# Mutating a minibinder against ribosome-binding factor A

The target is ribosome-binding factor A from Candidatus Colwellbacteria.

Target sequence: MNHRELRMESLITEELGQLLVRDLDLEVGVLATISYVDVSSDLSRAEVGISVIPSDRSDEIMKVLVKEQGEFQHKLNRKLNIKPMPRIEFKYDSGLEHAANIERLLK

Starting binder sequence: QFEEIIKEVLEHYRRQVRQIREKFKKLLEKADEDDREELKEEYIERLKNQGKMYFLQFKKLLKEEKEAQ

Structure prediction before any mutation:
């Protein structure tokens, strides 16, 4: 893992996280948070894992995020003003798959 | 309902901190000495960013609860 990937992941987590809280219009009691950002080694792509609370609203919220992905990309590009900027892709993160994988490794 | 939402948000936060910790544990195991300090700085920065995001979510929830009353 090179340090440029890690720094880019931190920048995206910080700025995109603020944009989601501010600009993603969700019903009262529904939250969407960034659980991880994974930047490709060539810095061209950024996978953004999204956790949804409550979890049974995940399909609905992910459709909204995917629909608005281009607008969030545009806002992110303007805030960071870094060339080249990774292209973001939202992915659902249930958390349960991650926990199960960790428990398997610990056996 | 508000208390249940808060509990769920806290559990998500704890899970994400654990995942960040595990990721950086593996990175530090592979790192040579020159890279270790930078990795520790990135770890701290990642934890700060995650905490800031959840703090903003908590502020939003509290504001929504006050307005509902």
């Amino acid at each position: 893992m090179n340090h440029r990937e890690l720094r880019m992941e931190s920048l995206i987590t910080e700025e995109l996280g603020q944009l989601l809280v501010r600009d993603l219009d969700l019903e009262v009691g529904v939250l969407a948070t960034i659980s991880y950002v994974d930047v490709s080694s060539d810095l061209s792509r950024a996978e953004v894992g999204i956790s949804v609370i409550p979890s049974d609203r995940s399909d609905e919220i992910m459709k909204v995020l995917v629909k608005e992905q281009g607008e969030f990309q545009h806002k992110l590009n303007r805030k960071l003003n870094i060339k080249p900027m990774p292209r973001i892709e939202f992915k659902y993160d249930s958390g349960l798959e991650h926990a199960a994988n960790i428990e398997r490794l610990l056996k | 309902q508000f208390e249940e939402i808060i509990k769920e948000v806290l559990e998500h936060y704890r899970r994400q901190v654990r995942q960040i910790r595990e990721k950086f544990k593996k990175l530090l195991e592979k790192a040579d000495e020159d890279d270790r300090e930078e990795l520790k700085e990135e770890y701290i920065e990642r934890l700060k960013n995650q905490g800031k995001m959840y703090f903003l979510q908590f502020k939003k929830l509290l504001k929504e609860e006050k307005e509902a009353q």

All structures and outcomes here are computed predictions, and none is measured in an experiment.

## 1. Methionine 53 to serine

Met53, in the binder's second helix, rests against the target's Gly17 and Ile34. How should this variant rank against the starting design in predicted binding?

Prediction: Below it, with no reliable placement on the target. Serine is probably too short to fill the space beside Gly17. Like any mutation that brings no improvement, it is dropped.

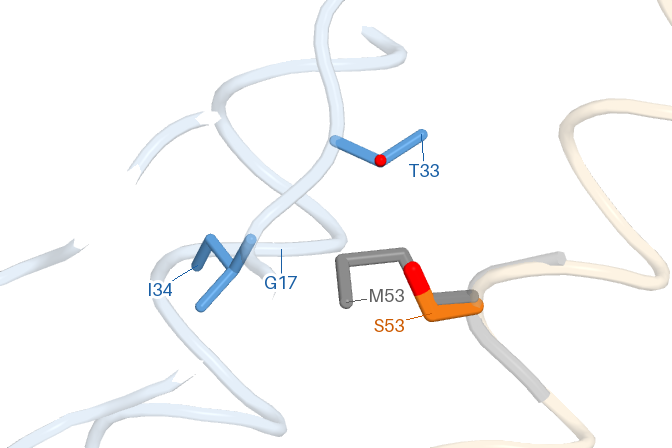
Methionine 53 to serine near Gly17, Thr33 and Ile34, with the old side chain gray, the new one orange and target residues blue. Dashes in these pictures mark polar contacts in a single prediction; a bond that most other predictions lack is treated as absent in the text.

## 2. Arginine 15 to lysine and arginine 46 to tyrosine

The binder's Arg15, in the first helix, has no stable target contact, while Arg46, in the second, forms a salt bridge with the target's Glu9. Is predicted binding lost?

Prediction: Yes, it declines sharply, and the binder's position becomes uncertain. Replacing Arg46 is the likelier cause, but this pair cannot separate the mutations.

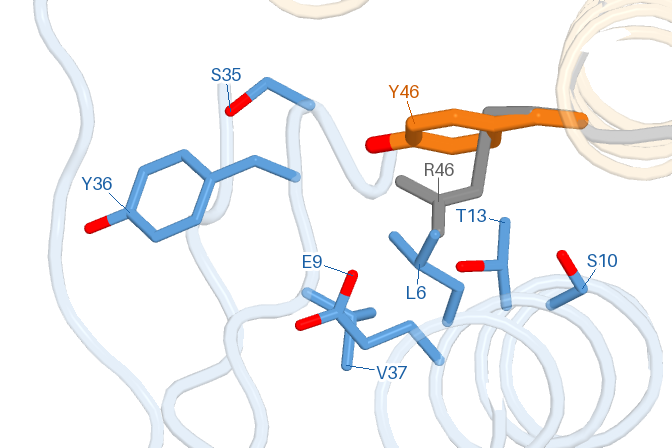
Arginine 46 to tyrosine, overlaid on the earlier design's pose, near the target's Leu6, Glu9 and Ser10.

## 3. Glutamine 16 to leucine

Gln16, in the binder's first helix, touches Ser35 on a target strand. Does this variant show enhanced predicted affinity?

Prediction: No, comparable. Leucine keeps that contact, suggesting the amide is dispensable. The binder's His12 gains a hydrogen bond to the target's Ser51, while its Val9 leaves the target's Ile53.

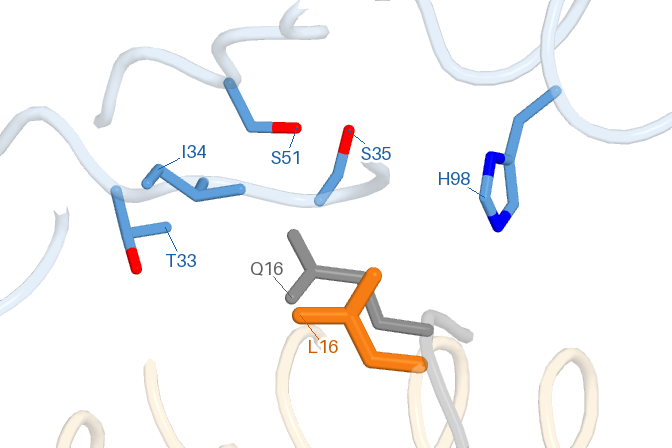
Glutamine 16 to leucine near the target's Ser35, Ser51 and His98.

## 4. Leucine 56 to glutamine

The binder's Leu56 lies against Val21 on a target helix. What does the mutation do to the modelled strength of the complex?

Prediction: It weakens it, leaving no dependable pose. A polar amide is probably a poorer partner than leucine for the hydrophobic valine.

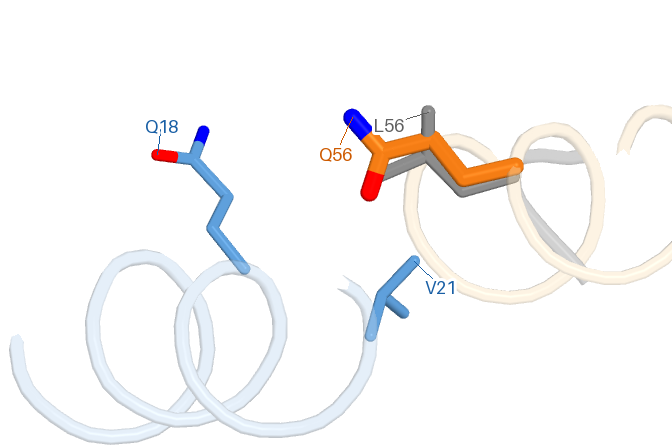
Leucine 56 to glutamine beside the target's Gln18 and Val21.

## 5. Arginine 46 to tryptophan

The binder's Arg46 lies against the target's Glu9 and pairs with its charge. How should this variant rank in predicted binding?

Prediction: Far below the best design so far, with no trustworthy pose. A rigid, bulky ring probably cannot reproduce the fit and polar bonding of arginine.

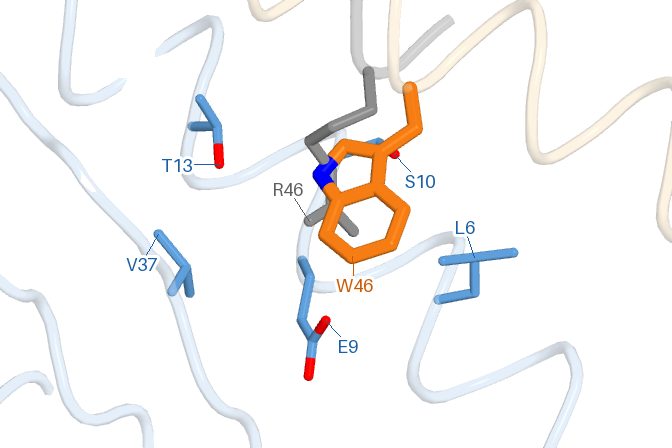
Arginine 46 to tryptophan near the target's Leu6, Glu9 and Ser10.

## 6. Glutamate 8 to leucine and glutamate 42 to alanine

The binder's Glu8 touches the target's Ile53. Its Glu42 meets the target's Leu6 and Arg7 and hydrogen-bonds to Ser10. Is predicted binding lost?

Prediction: Yes, it declines, and the binder cannot be placed reliably. Alanine may leave a gap against the target helix, though either mutation could be responsible.

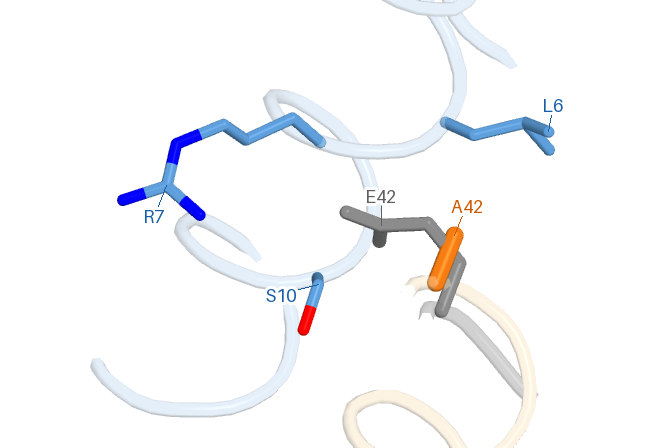
Glutamate 42 to alanine near the target's Leu6, Arg7 and Ser10.

## 7. Arginine 46 to lysine

This mutation keeps the positive charge with which the binder's Arg46 engages the target's Glu9. Does the variant show enhanced predicted affinity?

Prediction: No, greatly diminished, with an uncertain pose. Charge alone seems insufficient. Arginine's broad, flat tip offers a shape and hydrogen-bonding pattern that lysine lacks.

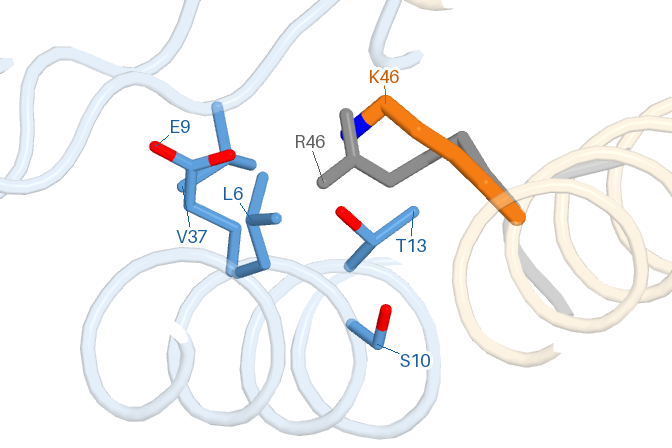
Arginine 46 to lysine near the target's Glu9, Ser10 and Thr13.

## 8. Lysine 60 to methionine

Lys60, late in the binder's second helix, only grazes the target's Val21 and Leu24. What does the mutation do to the modelled strength of the complex?

Prediction: It weakens it, and no convincing pose emerges. Lysine's faint contacts do not explain the loss.

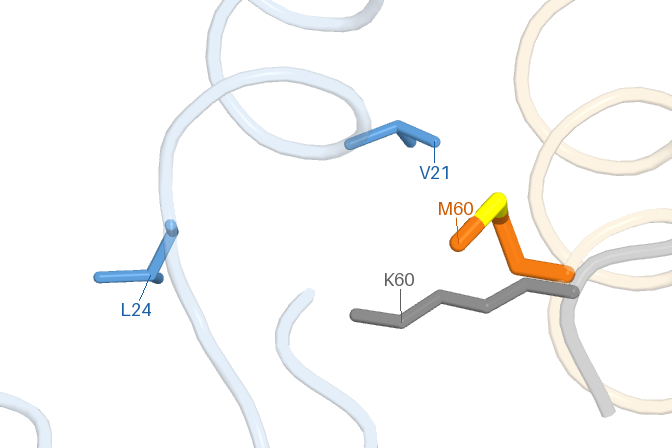
Lysine 60 to methionine near the target's Val21 and Leu24.

## 9. Methionine 53 to histidine

The binder's Met53 sits between Gly17 on a target helix and Ile34 on a target strand. How should this variant rank in predicted binding?

Prediction: Far above the best design so far, so His53 is carried forward. It keeps both contacts, adds the target's Thr33 and hydrogen-bonds to the Ile34 backbone. The ring probably fills space that serine cannot, while supplying a polar bond that methionine lacks.

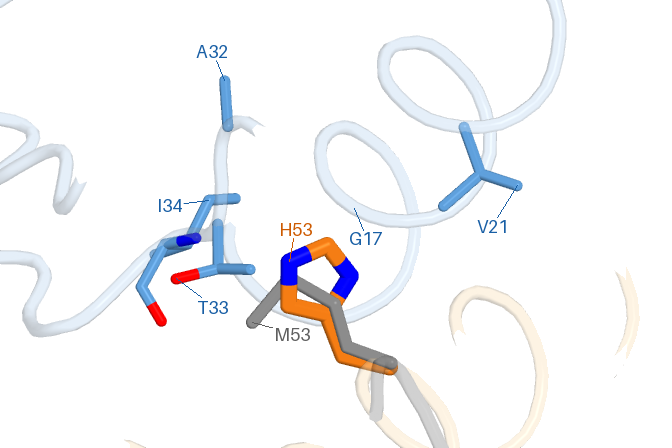
Methionine 53 to histidine among the target's Gly17, Thr33 and Ile34.

## 10. Glutamine 57 to serine

The binder's Gln57 touches the target's Val21, Leu31 and Thr33 and hydrogen-bonds to the Ala32 backbone. Is predicted binding lost?

Prediction: Yes, it declines. Serine retains only Leu31 and is probably too short to reach the strand's backbone. New contacts from the binder's Lys60 to the target's Val21 and Leu24 do not compensate.

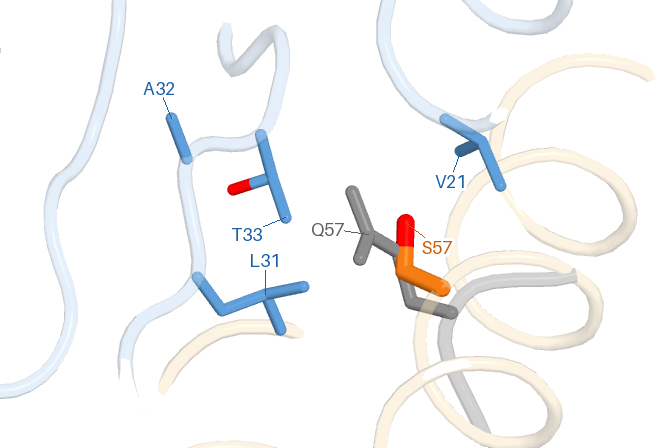
Glutamine 57 to serine near the target's Val21, Leu31, Ala32 and Thr33.

## 11. Arginine 46 to glutamine

In the best design so far, Arg46 bridges to the target's Glu9 and hydrogen-bonds to Ser10 and the Leu6 backbone. Does this variant show enhanced predicted affinity?

Prediction: No, diminished. Glutamine hydrogen-bonds to Glu9 but gives up the rest. Being shorter and neutral, it seems to replace only part of arginine's network.

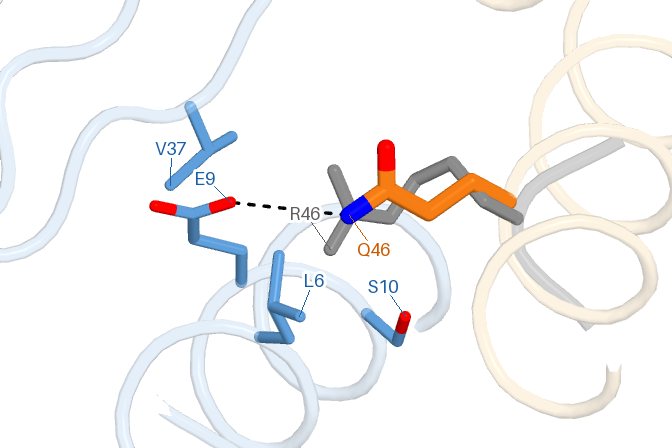
Arginine 46 to glutamine near the target's Leu6, Glu9 and Ser10.

## 12. Glutamine 16 to valine and glutamate 42 to leucine

The binder's Gln16 touches the target's Ser35 and now hydrogen-bonds to Ser51. Its Glu42 meets the target's Leu6 and Arg7 and bonds to Ser10. What do the mutations do to the modelled strength of the complex?

Prediction: They strengthen it, and both are carried forward. Val16 keeps Ser35, while Leu42 nestles against the target's His3, Leu6 and Arg7. The binder's Arg46 trades its salt bridge and hydrogen bonds for close contact with Ser10 and Thr13. Better hydrophobic packing may explain the gain, but neither mutation is isolated.

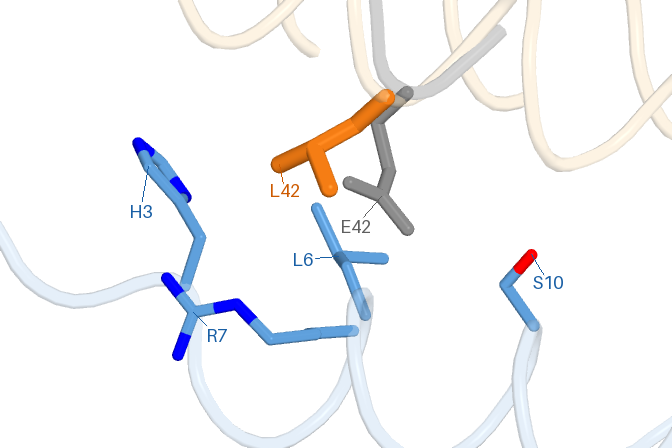
Glutamate 42 to leucine near the target's His3, Leu6, Arg7 and Ser10.

## 13. Valine 16 to methionine

The binder's Val16 rests on the target's Ser35. How should this variant rank in predicted binding?

Prediction: Far below the best design so far. Methionine still touches Ser35, but the neighboring binder residue Arg15 loses bonds it has formed with the target's Ser51 and Asp93. The longer side chain may disturb the local fit, although the similarly long glutamine is tolerated in earlier designs.

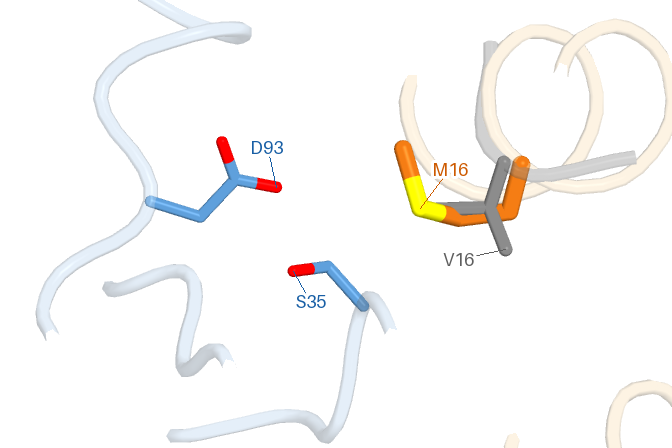
Valine 16 to methionine near the target's Ser35 and Asp93.

## 14. Leucine 42 to tryptophan

The binder's Leu42 fits against the target's His3, Leu6 and Arg7. Is predicted binding lost?

Prediction: Yes, it declines. Tryptophan keeps only Leu6, and the binder's Arg46 shifts from the target's Ser10 and Thr13 toward the Ser35 backbone. The ring is probably too large for this site.

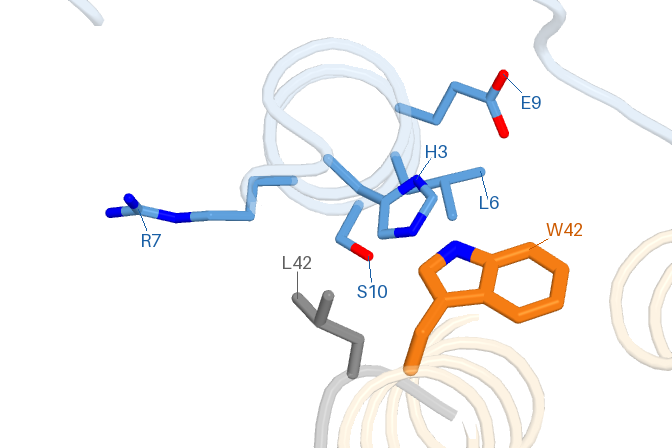
Leucine 42 to tryptophan near the target's His3, Leu6 and Arg7.

## 15. Leucine 39 to alanine and glutamate 45 to lysine

In the binder's second helix, Leu39 leans on the target's His3 and Glu45 just brushes Ser10. Does this variant show enhanced predicted affinity?

Prediction: No, greatly diminished. Ala39 hardly reaches His3, Lys45 settles against Ser10, and the binder's Leu27 loses the target's Leu6. Thinner packing or added positive charge near the target's Arg7 could be responsible.

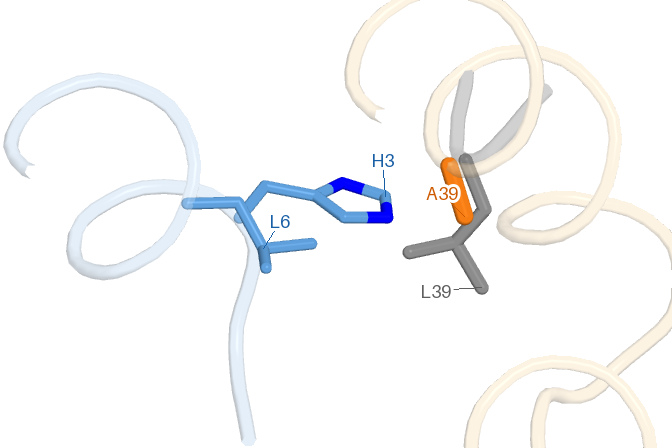
Leucine 39 to alanine near the target's His3 and Leu6.

## 16. Leucine 39 to phenylalanine and lysine 60 to glutamine

The binder's Leu39 contacts the target's His3, while Lys60 skims Val21 and Leu24. What do the mutations do to the modelled strength of the complex?

Prediction: They weaken it greatly. Phe39 reaches both His3 and Leu6, but Gln60 has no stable contact, and the binder's Tyr54 loses its hydrogen bond to the target's Thr33. Replacing Lys60 is also unfavorable in variant 8, so phenylalanine cannot be singled out.

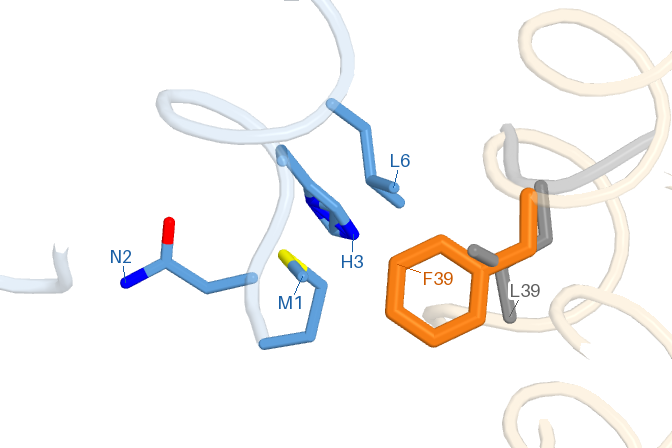
Leucine 39 to phenylalanine near the target's Met1, His3 and Leu6.

## 17. Asparagine 49 to alanine

The binder's Asn49 hydrogen-bonds to the side chain and backbone of the target's Ser10 and touches Thr13 and Glu14. How should this variant rank in predicted binding?

Prediction: Above the best design so far, so Ala49 is carried forward. It contacts the same residues, while the binder's Arg46 backbone bonds to Ser10 and Lys52 closes on Glu14. Small, helix-favoring alanine probably lets the helices fit more snugly.

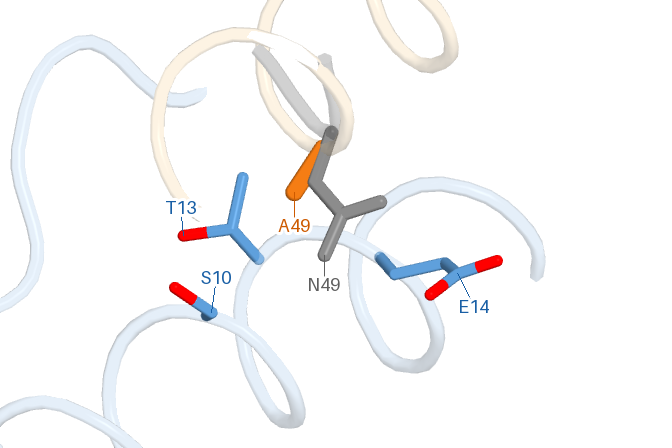
Asparagine 49 to alanine against the target's Ser10, Thr13 and Glu14.

## 18. Arginine 15 to phenylalanine

In the best design so far, Arg15 again has no stable target contact. Is predicted binding lost?

Prediction: No, it is preserved at about the same level. Phenylalanine reaches the target's Leu96 and Ala99, but these peripheral contacts seem to add little, and Arg15 stays.

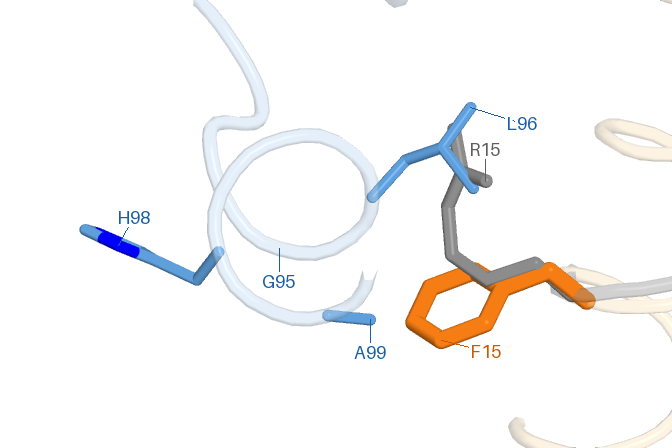
Arginine 15 to phenylalanine near the target's Leu96, His98 and Ala99.

## 19. Arginine 46 to valine

The binder's Arg46 now lies against the target's Thr13 and bonds to Ser10 through its own backbone. Does this variant show enhanced predicted affinity?

Prediction: No, diminished. Valine touches only Ser10. Since the Glu9 salt bridge is already absent, arginine's value probably includes its reach and shape. Valine is also less suited to a helix.

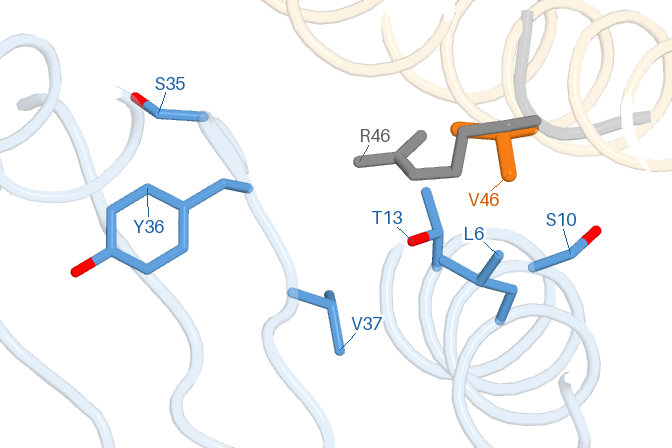
Arginine 46 to valine near the target's Leu6, Ser10 and Thr13.

## What this target wants from a binder

The best design overall is variant 17, with predicted binding far above the start and a confidently modelled interface. It carries glutamine 16 to valine, glutamate 42 to leucine, asparagine 49 to alanine and methionine 53 to histidine.

Final binder sequence: QFEEIIKEVLEHYRRVVRQIREKFKKLLEKADEDDREELKELYIERLKAQGKHYFLQFKKLLKEEKEAQ

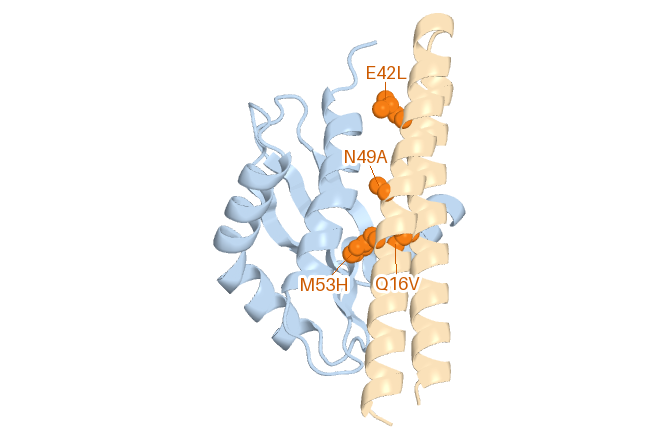
The final complex, with the target pale blue, the binder pale orange and side chains that differ from the start as orange spheres.

The predictions favor an interface carried mainly by the binder's second helix. Along the target's first helix, they favor leucine at binder position 42 against His3, Leu6 and Arg7, arginine at 46 against Thr13, and a small alanine at 49. Hydrophobic Leu56 suits the target's Val21.

At the neighboring target strand, they favor polar side chains long enough to reach the backbone: the binder's His53 for Ile34 and Gln57 for Ala32. Binder Val16 and Leu39 belong to the favored combination, though their individual contributions are less certain, and Lys60 is best retained.

The predictions disfavor every tested replacement of binder Arg46, even lysine, along with serine at 53 or 57, glutamine at 56, tryptophan at 42 and methionine at 16 or 60. Added hydrophobic contact at the periphery, as at position 15, brings no clear predicted gain.